Engineer: The target is a DUF4488 domain-containing protein from Bacteroidota.

Target sequence: MTKLKTILILLVLMLGLQQSYSQVYKFQTTGFSVLEKDSKGKWGKWSDLANVNLIVTLDTNKNRIVVYSQEIQLYEIVNYEDKQESDSDEIYPFTCTDVDGEKFTISIITRKNQSNRKQMYINQKNTIIVYNIVNFIEKEDK

Starting minibinder sequence: MSKYKISDDVLEDGLEAFEESIKSIAGKDEEEFYERFKYYESIFENVGSGKMIKKLKEIYKKYKKQ

Structure prediction before any mutation:
């Protein structure tokens, strides 16, 4: 009785694990800069680009973007917007919510005229963060 | 500080990314291998999940022997 239930539970878990592996996109940051509103509500000045080596995940099954910084940045995706494309840029916009339920946009941008380098913009009410990112590279795909 | 609770399944995605990142440098760059572990350990400690910290350490030990 209990052994059969245990075997069935293990089989279901194995099937679920296999499906999870194919649906998480990974990036690594190389640098970031921040733009913040000042005390008068006006946008200030971009911070100097700082080198930073963080992991970013895009999980399209769980509808989230995560930046694994010292304090984890969790962004819930509520809409996958249509891709925007021009001669200079390819843009994948995501409508996200924060912990207070406020909506904002995260964009993953390929700069076609800059050797296809990638950036991730996090456009919130009082703060814009830009990360320079690269695809998460396995050893053999250097 | 945000009041948003980070679930263990968010940390499990982090464990997968950590393992993939250290697998590529295990046996090649021991200083970076250690620094990546300490970085993720600090992040997971800030969340406060003892279960996930234990799993992180198990992955670190698994690749340290290679």
């Amino acid at each position: 009785m209990t052994k059969l239930k245990t075997i069935l539970i293990l089989l279901v878990l194995m099937l679920g694990l296999q499906q999870s592996y194919s649906q998480v996109y990974k990036f690594q940051t190389t640098g970031f800069s921040v733009l913040e509103k000042d005390s008068k509500g006006k946008w200030g000045k971009w911070s100097d680009l700082a080198n930073v080596n963080l992991i970013v995940t895009l999980d399209t099954n769980k509808n989230r973007i995560v930046v694994y910084s010292q304090e984890i940045q969790l962004y819930e995706i509520v809409n996958y917007e249509d891709k925007q494309e021009s001669d200079s840029d390819e843009i994948y916009p995501f409508t996200c919510t924060d912990v207070d339920g406020e909506k904002f946009t995260i964009s993953i941008i390929t700069r076609k005229n800059q050797s296809n380098r990638k950036q991730m913009y996090i456009n919130q009410k009082n703060t814009i963060i830009v990360y320079n990112i690269v695809n998460f590279i396995e050893k053999e795909d250097k | 500080m945000s009041k948003y609770k980070i679930s263990d399944d968010v940390l499990e995605d982090g464990l997968e990314a950590f393992e993939e990142s250290i697998k590529s440098i295990a046996g090649k760059d021991e200083e970076e291998f250690y620094e990546r572990f300490k970085y993720y350990e600090s992040i997971f400690e800030n969340v406060g999940s003892g279960k996930m910290i234990k799993k992180l350490k198990e992955i670190y030990k698994k690749y340290k022997k290679q």

Analyst: All structures and binding outcomes here come from computational prediction, and none is measured.

Engineer: Suppose I drop the Lys28Glu/Ile43Tyr candidate. Would I miss a better binder?

Analyst: No, predicted binding falls sharply. Binder position 28 makes no lasting contact either way. The binder's Ile43 rests against target Tyr68, Ser69, Gln70 and Ile72, while tyrosine keeps only Gln70 and Ile72, and other contacts loosen too. The ring may fit this loop poorly, though the edits aren't tested separately.

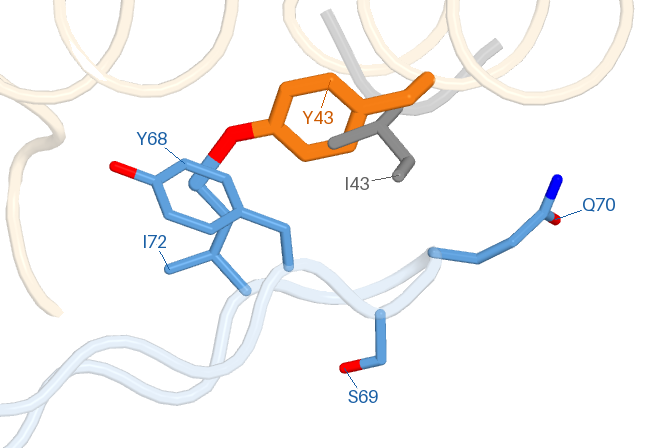
Binder edit Ile43Tyr, with the old side chain gray, the new one orange, and target Tyr68, Ser69, Gln70 and Ile72 blue. Each close-up shows one of several predicted models, with close polar atoms joined by dashes; some don't hold up in repeat predictions, and the text doesn't count them.

Engineer: After Val47Leu, does binding go down?

Analyst: No, it is predicted to stay level. Either side chain only grazes target Ile72, so the extra carbon adds little. The binder's Asn46 loses its hydrogen bond to the backbone of target Gln70, without evident cost.

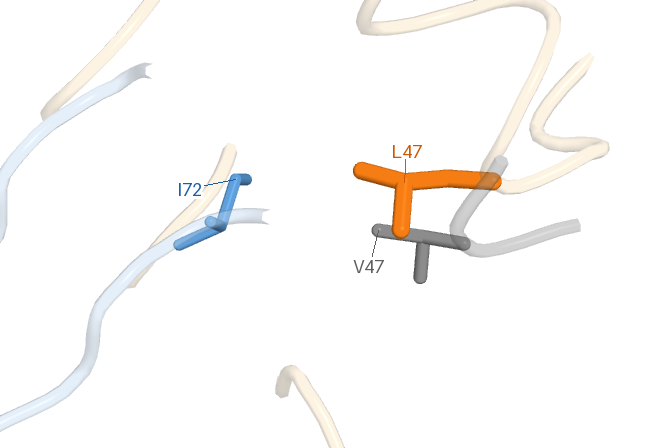
Binder edit Val47Leu beside target Ile72.

Engineer: Could Val10Lys/Asp13Glu/Tyr39Leu weaken the interaction?

Analyst: Yes, the predicted loss is large, and the binder has no reliable placement. In the starting binder, Val10 lies against target Arg64 and Val66, Asp13 forms a salt bridge with Arg64, and Tyr39 hydrogen-bonds to the backbone of target Tyr68. Lysine could repel that arginine, and leucine has no side-chain donor, but neither explanation is isolated.

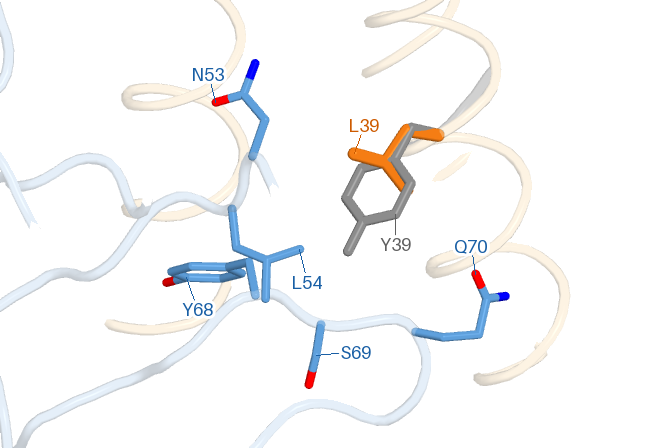
Binder edit Tyr39Leu, with the variant overlaid on the earlier pose, near target Asn53, Leu54, Tyr68, Ser69 and Gln70.

Engineer: If Leu11Ala is the only difference from the best design so far, does binding remain the same?

Analyst: No, it is expected to decrease. The binder's Leu11 only brushes target Ile72, and alanine loses even that. Binder Ile6 also comes away from target Leu74, so Leu11 may help hold the neighboring binder loop in position.

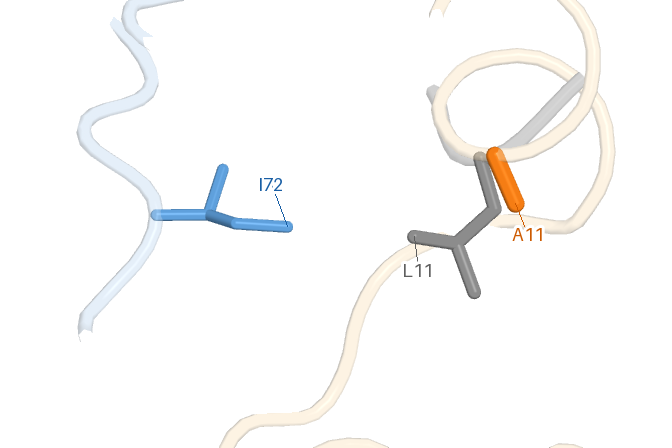
Binder edit Leu11Ala near target Ile72.

Engineer: Would you classify Asp9Asn/Tyr40Arg as affinity-enhancing, affinity-reducing or neutral?

Analyst: Neutral, as modelled. The binder's Asp9 forms salt bridges with target Lys62 and Arg64, whereas uncharged asparagine just hydrogen-bonds to Arg64. Binder Asp13 picks up Lys62, which may compensate. Arginine at binder position 40 keeps tyrosine's contact with target Ile55 and adds a hydrogen bond to the backbone of target Asn53. The starting design stays.

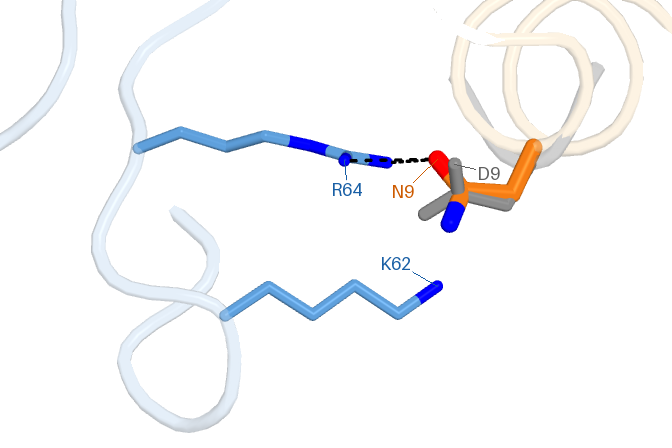
Binder edit Asp9Asn with target Lys62 and Arg64.

Engineer: Tell me plainly whether Val10Thr/Ser42Trp helps or harms binding.

Analyst: It harms predicted binding badly. Threonine at binder position 10 hydrogen-bonds to target Arg64 and touches Val66, Tyr68 and Leu74. Tryptophan replaces binder Ser42's hydrogen bond to target Gln70 with packing, and binder Ile6 loses target Leu74. These contacts don't explain so large a drop, though a hydroxyl among hydrophobic neighbors or the bulky ring could be costly.

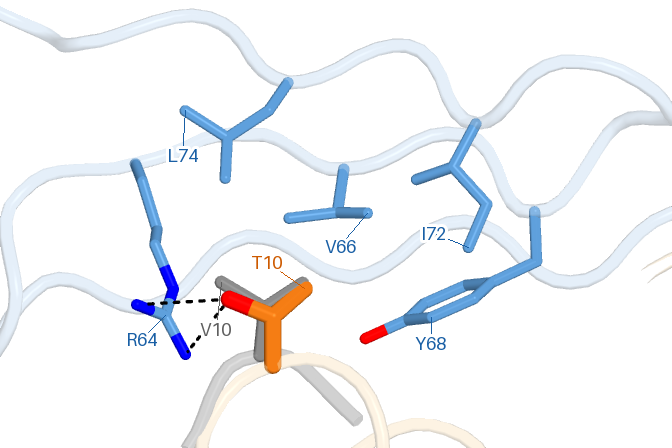
Binder edit Val10Thr among target Arg64, Val66, Tyr68, Ile72 and Leu74.

Engineer: If I leave out Ile6Trp/Ser24Phe, am I passing up a better binder?

Analyst: No, it is predicted to bind about the same. Tryptophan covers target Ile72 and Leu74 just as binder Ile6 does. Phenylalanine only skims target Lys139, from a binder loop position that had no stable contact. Both rings seem to be accommodated with no net benefit.

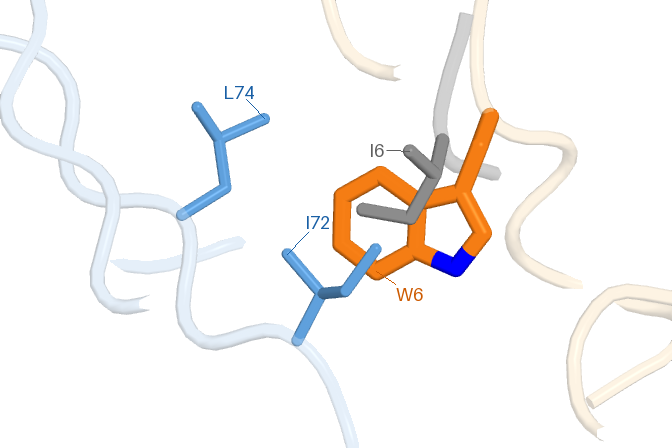
Binder edit Ile6Trp against target Ile72 and Leu74.

Engineer: Does binding decline with Ser42Ala?

Analyst: No, the prediction holds steady. Removing the hydroxyl from the binder's second helix removes its hydrogen bond to target Gln70. That bond appears to be worth little, perhaps because water serves the glutamine equally well.

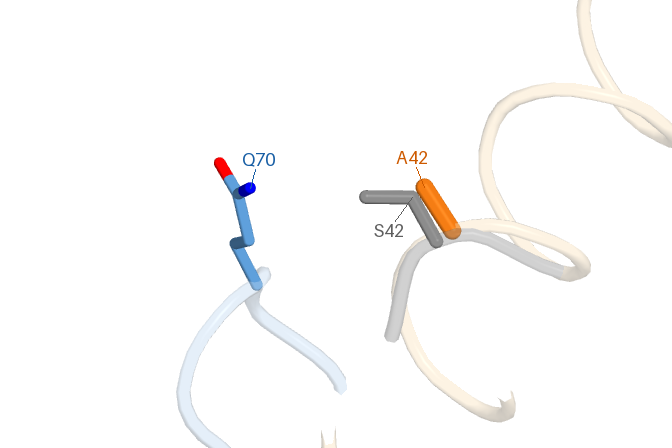
Binder edit Ser42Ala near target Gln70.

Engineer: Might Tyr39His weaken the interaction?

Analyst: Unlikely; it is predicted to strengthen it greatly, and this becomes the best design so far. Histidine keeps tyrosine's contact with target Leu54 and its hydrogen bond to the backbone of target Tyr68, and now also nestles against Ser69. Binder Tyr40 reaches target Tyr68, although binder Glu16 loses its salt bridge to target Lys26. The smaller ring may let the second helix sit more snugly while still supplying a donor.

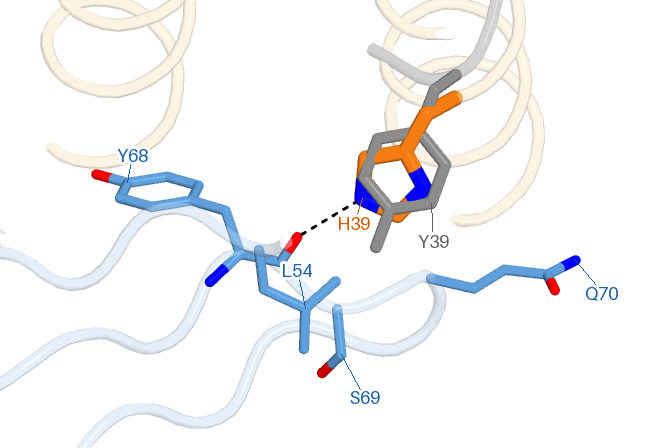
Binder edit Tyr39His with target Leu54, Tyr68, Ser69 and Gln70.

Engineer: With Asp9Asn/Arg36Lys/Ile43Tyr added to that design, is binding unchanged?

Analyst: No, predicted binding drops steeply, and no dependable binding arrangement emerges. The edits remove binder Asp9's attraction to target Lys62 and Arg64, alter binder Arg36 at the fringe of target Gln28 and Asn53, and enlarge binder Ile43 against the Tyr68 loop of the target. Asp9Asn was tolerated earlier, while Ile43Tyr appears in another heavy loss, so I suspect the tyrosine without proof.

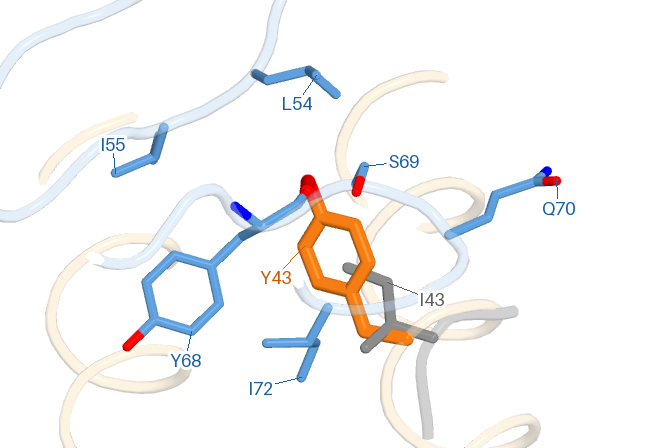
Binder edit Ile43Tyr with target Leu54, Ile55, Tyr68, Ser69, Gln70 and Ile72.

Engineer: Where does Lys3Gln/Ala17Leu/Ser21Gln fall: enhancing, reducing or neutral?

Analyst: Enhancing, by the prediction, so all these edits carry forward. On the binder's first helix, Ala17 rests on target Ile55 alone, whereas leucine spans Lys26, Ile55, Thr57 and Tyr68. Binder Gln21 retains serine's contact with target Phe136 and adds Ile55. Binder position 3 loses a faint touch with target Glu71. Fuller coverage of the largely hydrophobic patch around Ile55 is a plausible cause, though no single edit can take the credit.

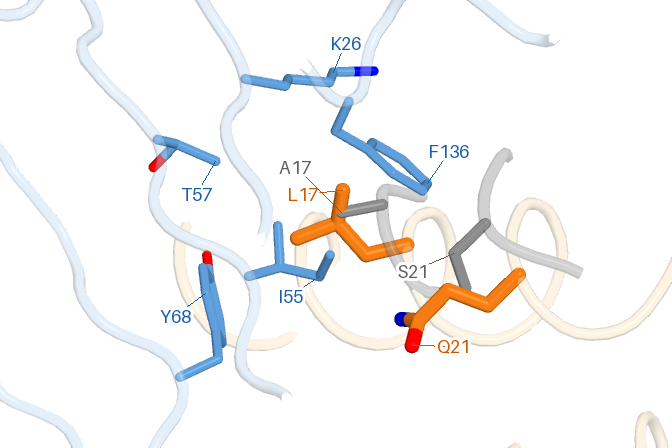
Binder edits Ala17Leu and Ser21Gln with target Lys26, Ile55, Thr57, Tyr68 and Phe136.

Engineer: Is Gly14Phe a help or a harm?

Analyst: A severe harm to predicted binding. The binder's Gly14 lies just within reach of target Tyr68, and phenylalanine presses against it. Despite some new contacts elsewhere, binder His39 loses both its hydrogen bond to the Tyr68 backbone and its contact with target Ser69, and binder Gln21 leaves target Ile55. The ring probably acts as a wedge where glycine allows a close approach.

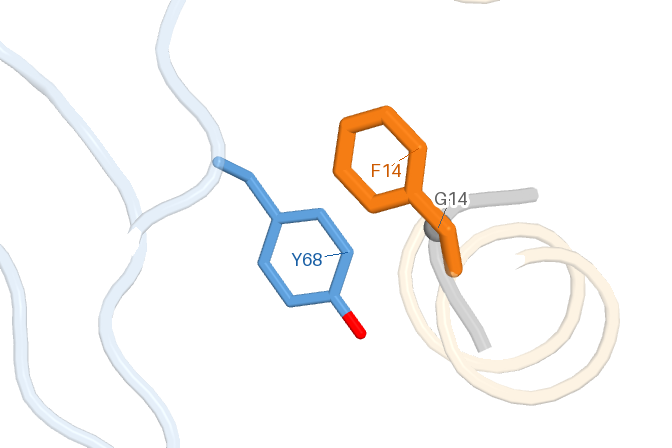
Binder edit Gly14Phe beside target Tyr68.

Engineer: Would discarding Lys5Met/Ile43Thr cost me a better binder?

Analyst: No, expected binding is about equal, and the best design so far stays. Methionine gives up binder Lys5's marginal contact with target Leu74. Threonine covers less of the target loop than binder Ile43, but keeps Ile72 and hydrogen-bonds to the backbone of Ser69. Being branched like isoleucine, it may fit the same space and offset lost packing with that bond.

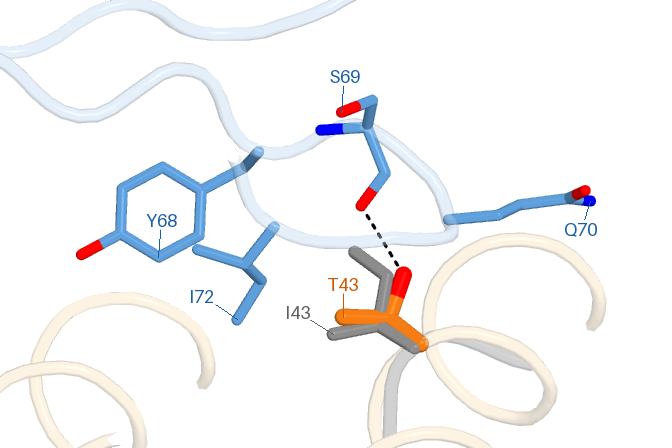
Binder edit Ile43Thr with target Tyr68, Ser69, Gln70 and Ile72.

Engineer: Is binding lower after Leu11Tyr/Tyr40Ile/Ile43Ala?

Analyst: Yes, far lower in the prediction, and the binder shifts on the target. Binder Tyr11 engages target Ile72 more fully than leucine, but binder position 40 moves from near target Ile55 and Tyr68 to Phe136. Binder Ala43 abandons the target loop for Asn53 and Ile55, and binder His39 loses its hydrogen bond to target Tyr68. Shrinking Ile43 may remove an anchor, though the other edits could contribute.

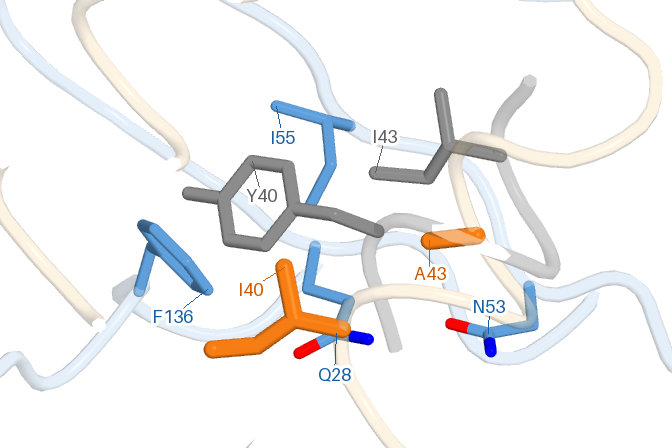
Binder edits Ile43Ala and Tyr40Ile, with the old binder overlaid on the new pose, near target Gln28, Asn53, Ile55 and Phe136.

Engineer: Is there a risk that Phe33Met weakens the interaction?

Analyst: Little; computed binding stays similar. Neither hydrophobic side chain at this position in the binder's second helix makes sustained contact with the target.

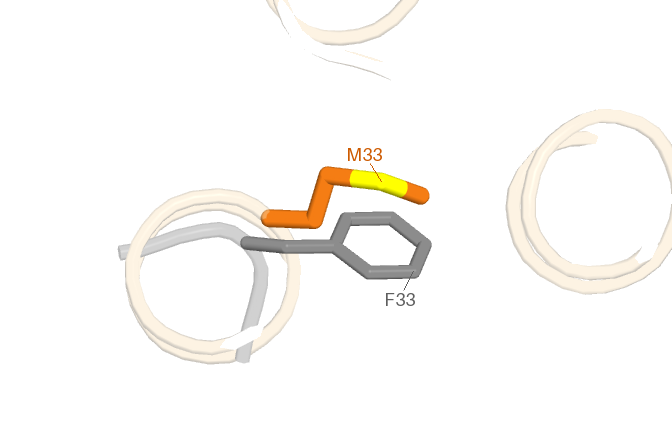
Binder edit Phe33Met, with no target residue close enough to draw.

Engineer: If Ser42Ala alone is applied to the current best design, does binding stay the same?

Analyst: Yes, that is the prediction. Here the binder's Ser42 both leans on target Gln70 and hydrogen-bonds to it, and alanine keeps only the packing. The hydroxyl again looks dispensable, though serine stays in the design.

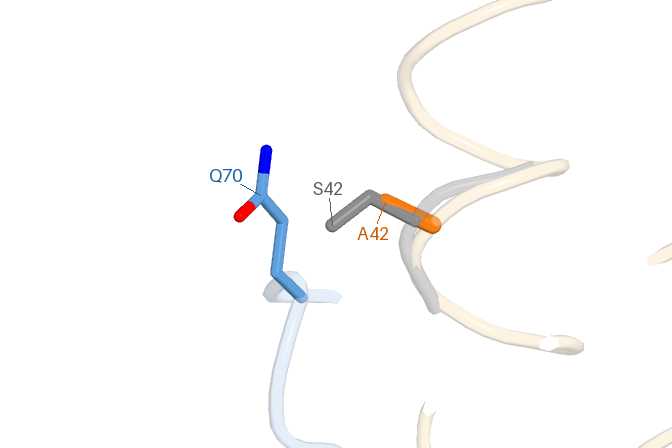
Binder edit Ser42Ala alongside target Gln70.

Engineer: How would you classify the effect of Val10Thr/Leu17Ile/Glu32Arg on affinity?

Analyst: Reducing, according to the prediction. Binder Thr10 keeps valine's contacts with target Tyr68 and adds a hydrogen bond to Arg64. Isoleucine at binder position 17 holds target Ile55 and Tyr68 but misses Lys26 and Thr57, perhaps because it branches closer to the backbone. Arginine loses binder Glu32's hydrogen bond to target Asn53. Thinner packing at 17 could explain the decline, but so could threonine, which also appeared in an earlier loss.

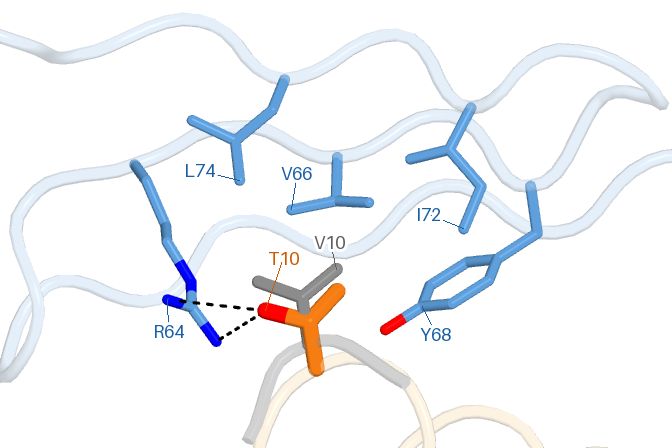
Binder edit Val10Thr with target Arg64, Val66, Tyr68, Ile72 and Leu74.

Engineer: Put simply, does Ser7Pro/Glu32Lys help or harm?

Analyst: It helps predicted binding, and both edits are kept. The binder's Ser7 hardly reaches target Arg64, whereas proline settles against target Leu74. Binder Gln3 now lies along target Glu71 and Ile72 and hydrogen-bonds to the Ile72 backbone. Lysine gives up binder Glu32's hydrogen bond to target Asn53. Proline may stiffen the binder's opening loop in a useful shape, although its effect isn't separated from lysine's.

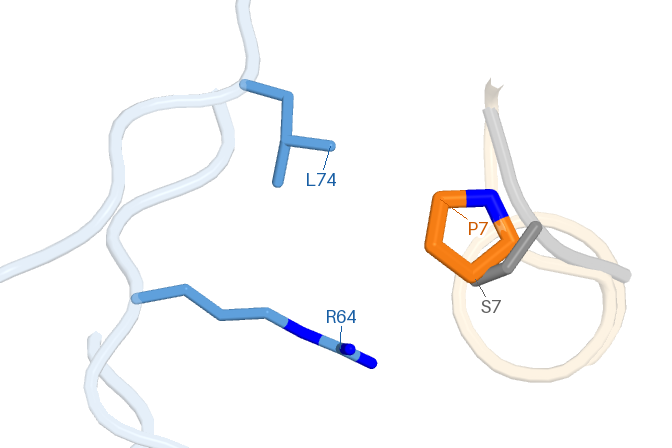
Binder edit Ser7Pro near target Arg64 and Leu74.

Engineer: Which design is best overall?

Analyst: That last candidate, which carries Lys3Gln/Ser7Pro/Ala17Leu/Ser21Gln/Glu32Lys/Tyr39His. It is predicted to bind far better than the start, with a confidently modelled interface.

Final sequence: MSQYKIPDDVLEDGLELFEEQIKSIAGKDEEKFYERFKHYESIFENVGSGKMIKKLKEIYKKYKKQ

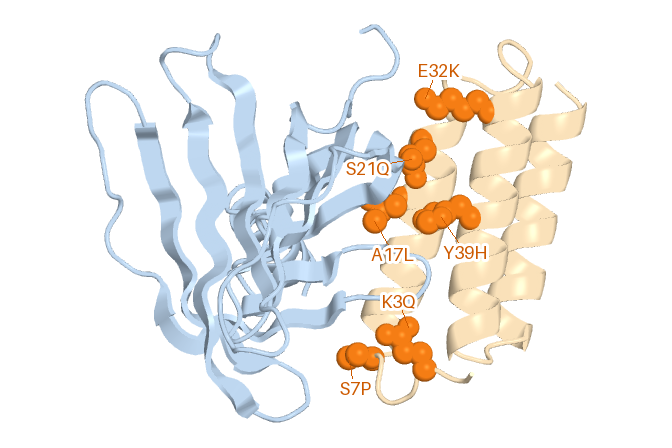
The whole final complex, with the target pale blue, the binder pale orange, and side chains that differ from the start as orange spheres.

Engineer: What does this target want from a binder?

Analyst: The predictions favor a close fit around the target loop from Tyr68 to Ile72. That means a compact hydrogen-bonding ring at binder position 39, a medium branched side chain at 43, and room left by glycine at 14. Histidine at 39 is the only improvement traced to a single edit.

They also favor hydrophobic coverage of the target's strands: binder Val10 by target Val66, binder Leu17 over target Ile55 and Thr57, and binder Ile6 and Pro7 on target Leu74, with binder Leu11 retained nearby. Binder Gln21 covers target Ile55 and Phe136. Binder Asp9 complements target Lys62 and Arg64, and binder Glu20 complements target Lys26, though the charge at 9 seems negotiable, as does the hydroxyl at 42.

The clearest edits to avoid are bulk at binder position 14 and alanine at 11. Tyrosine or alanine at 43 and polar residues at 10 are also suspect, although their predicted losses always come in combination with other edits.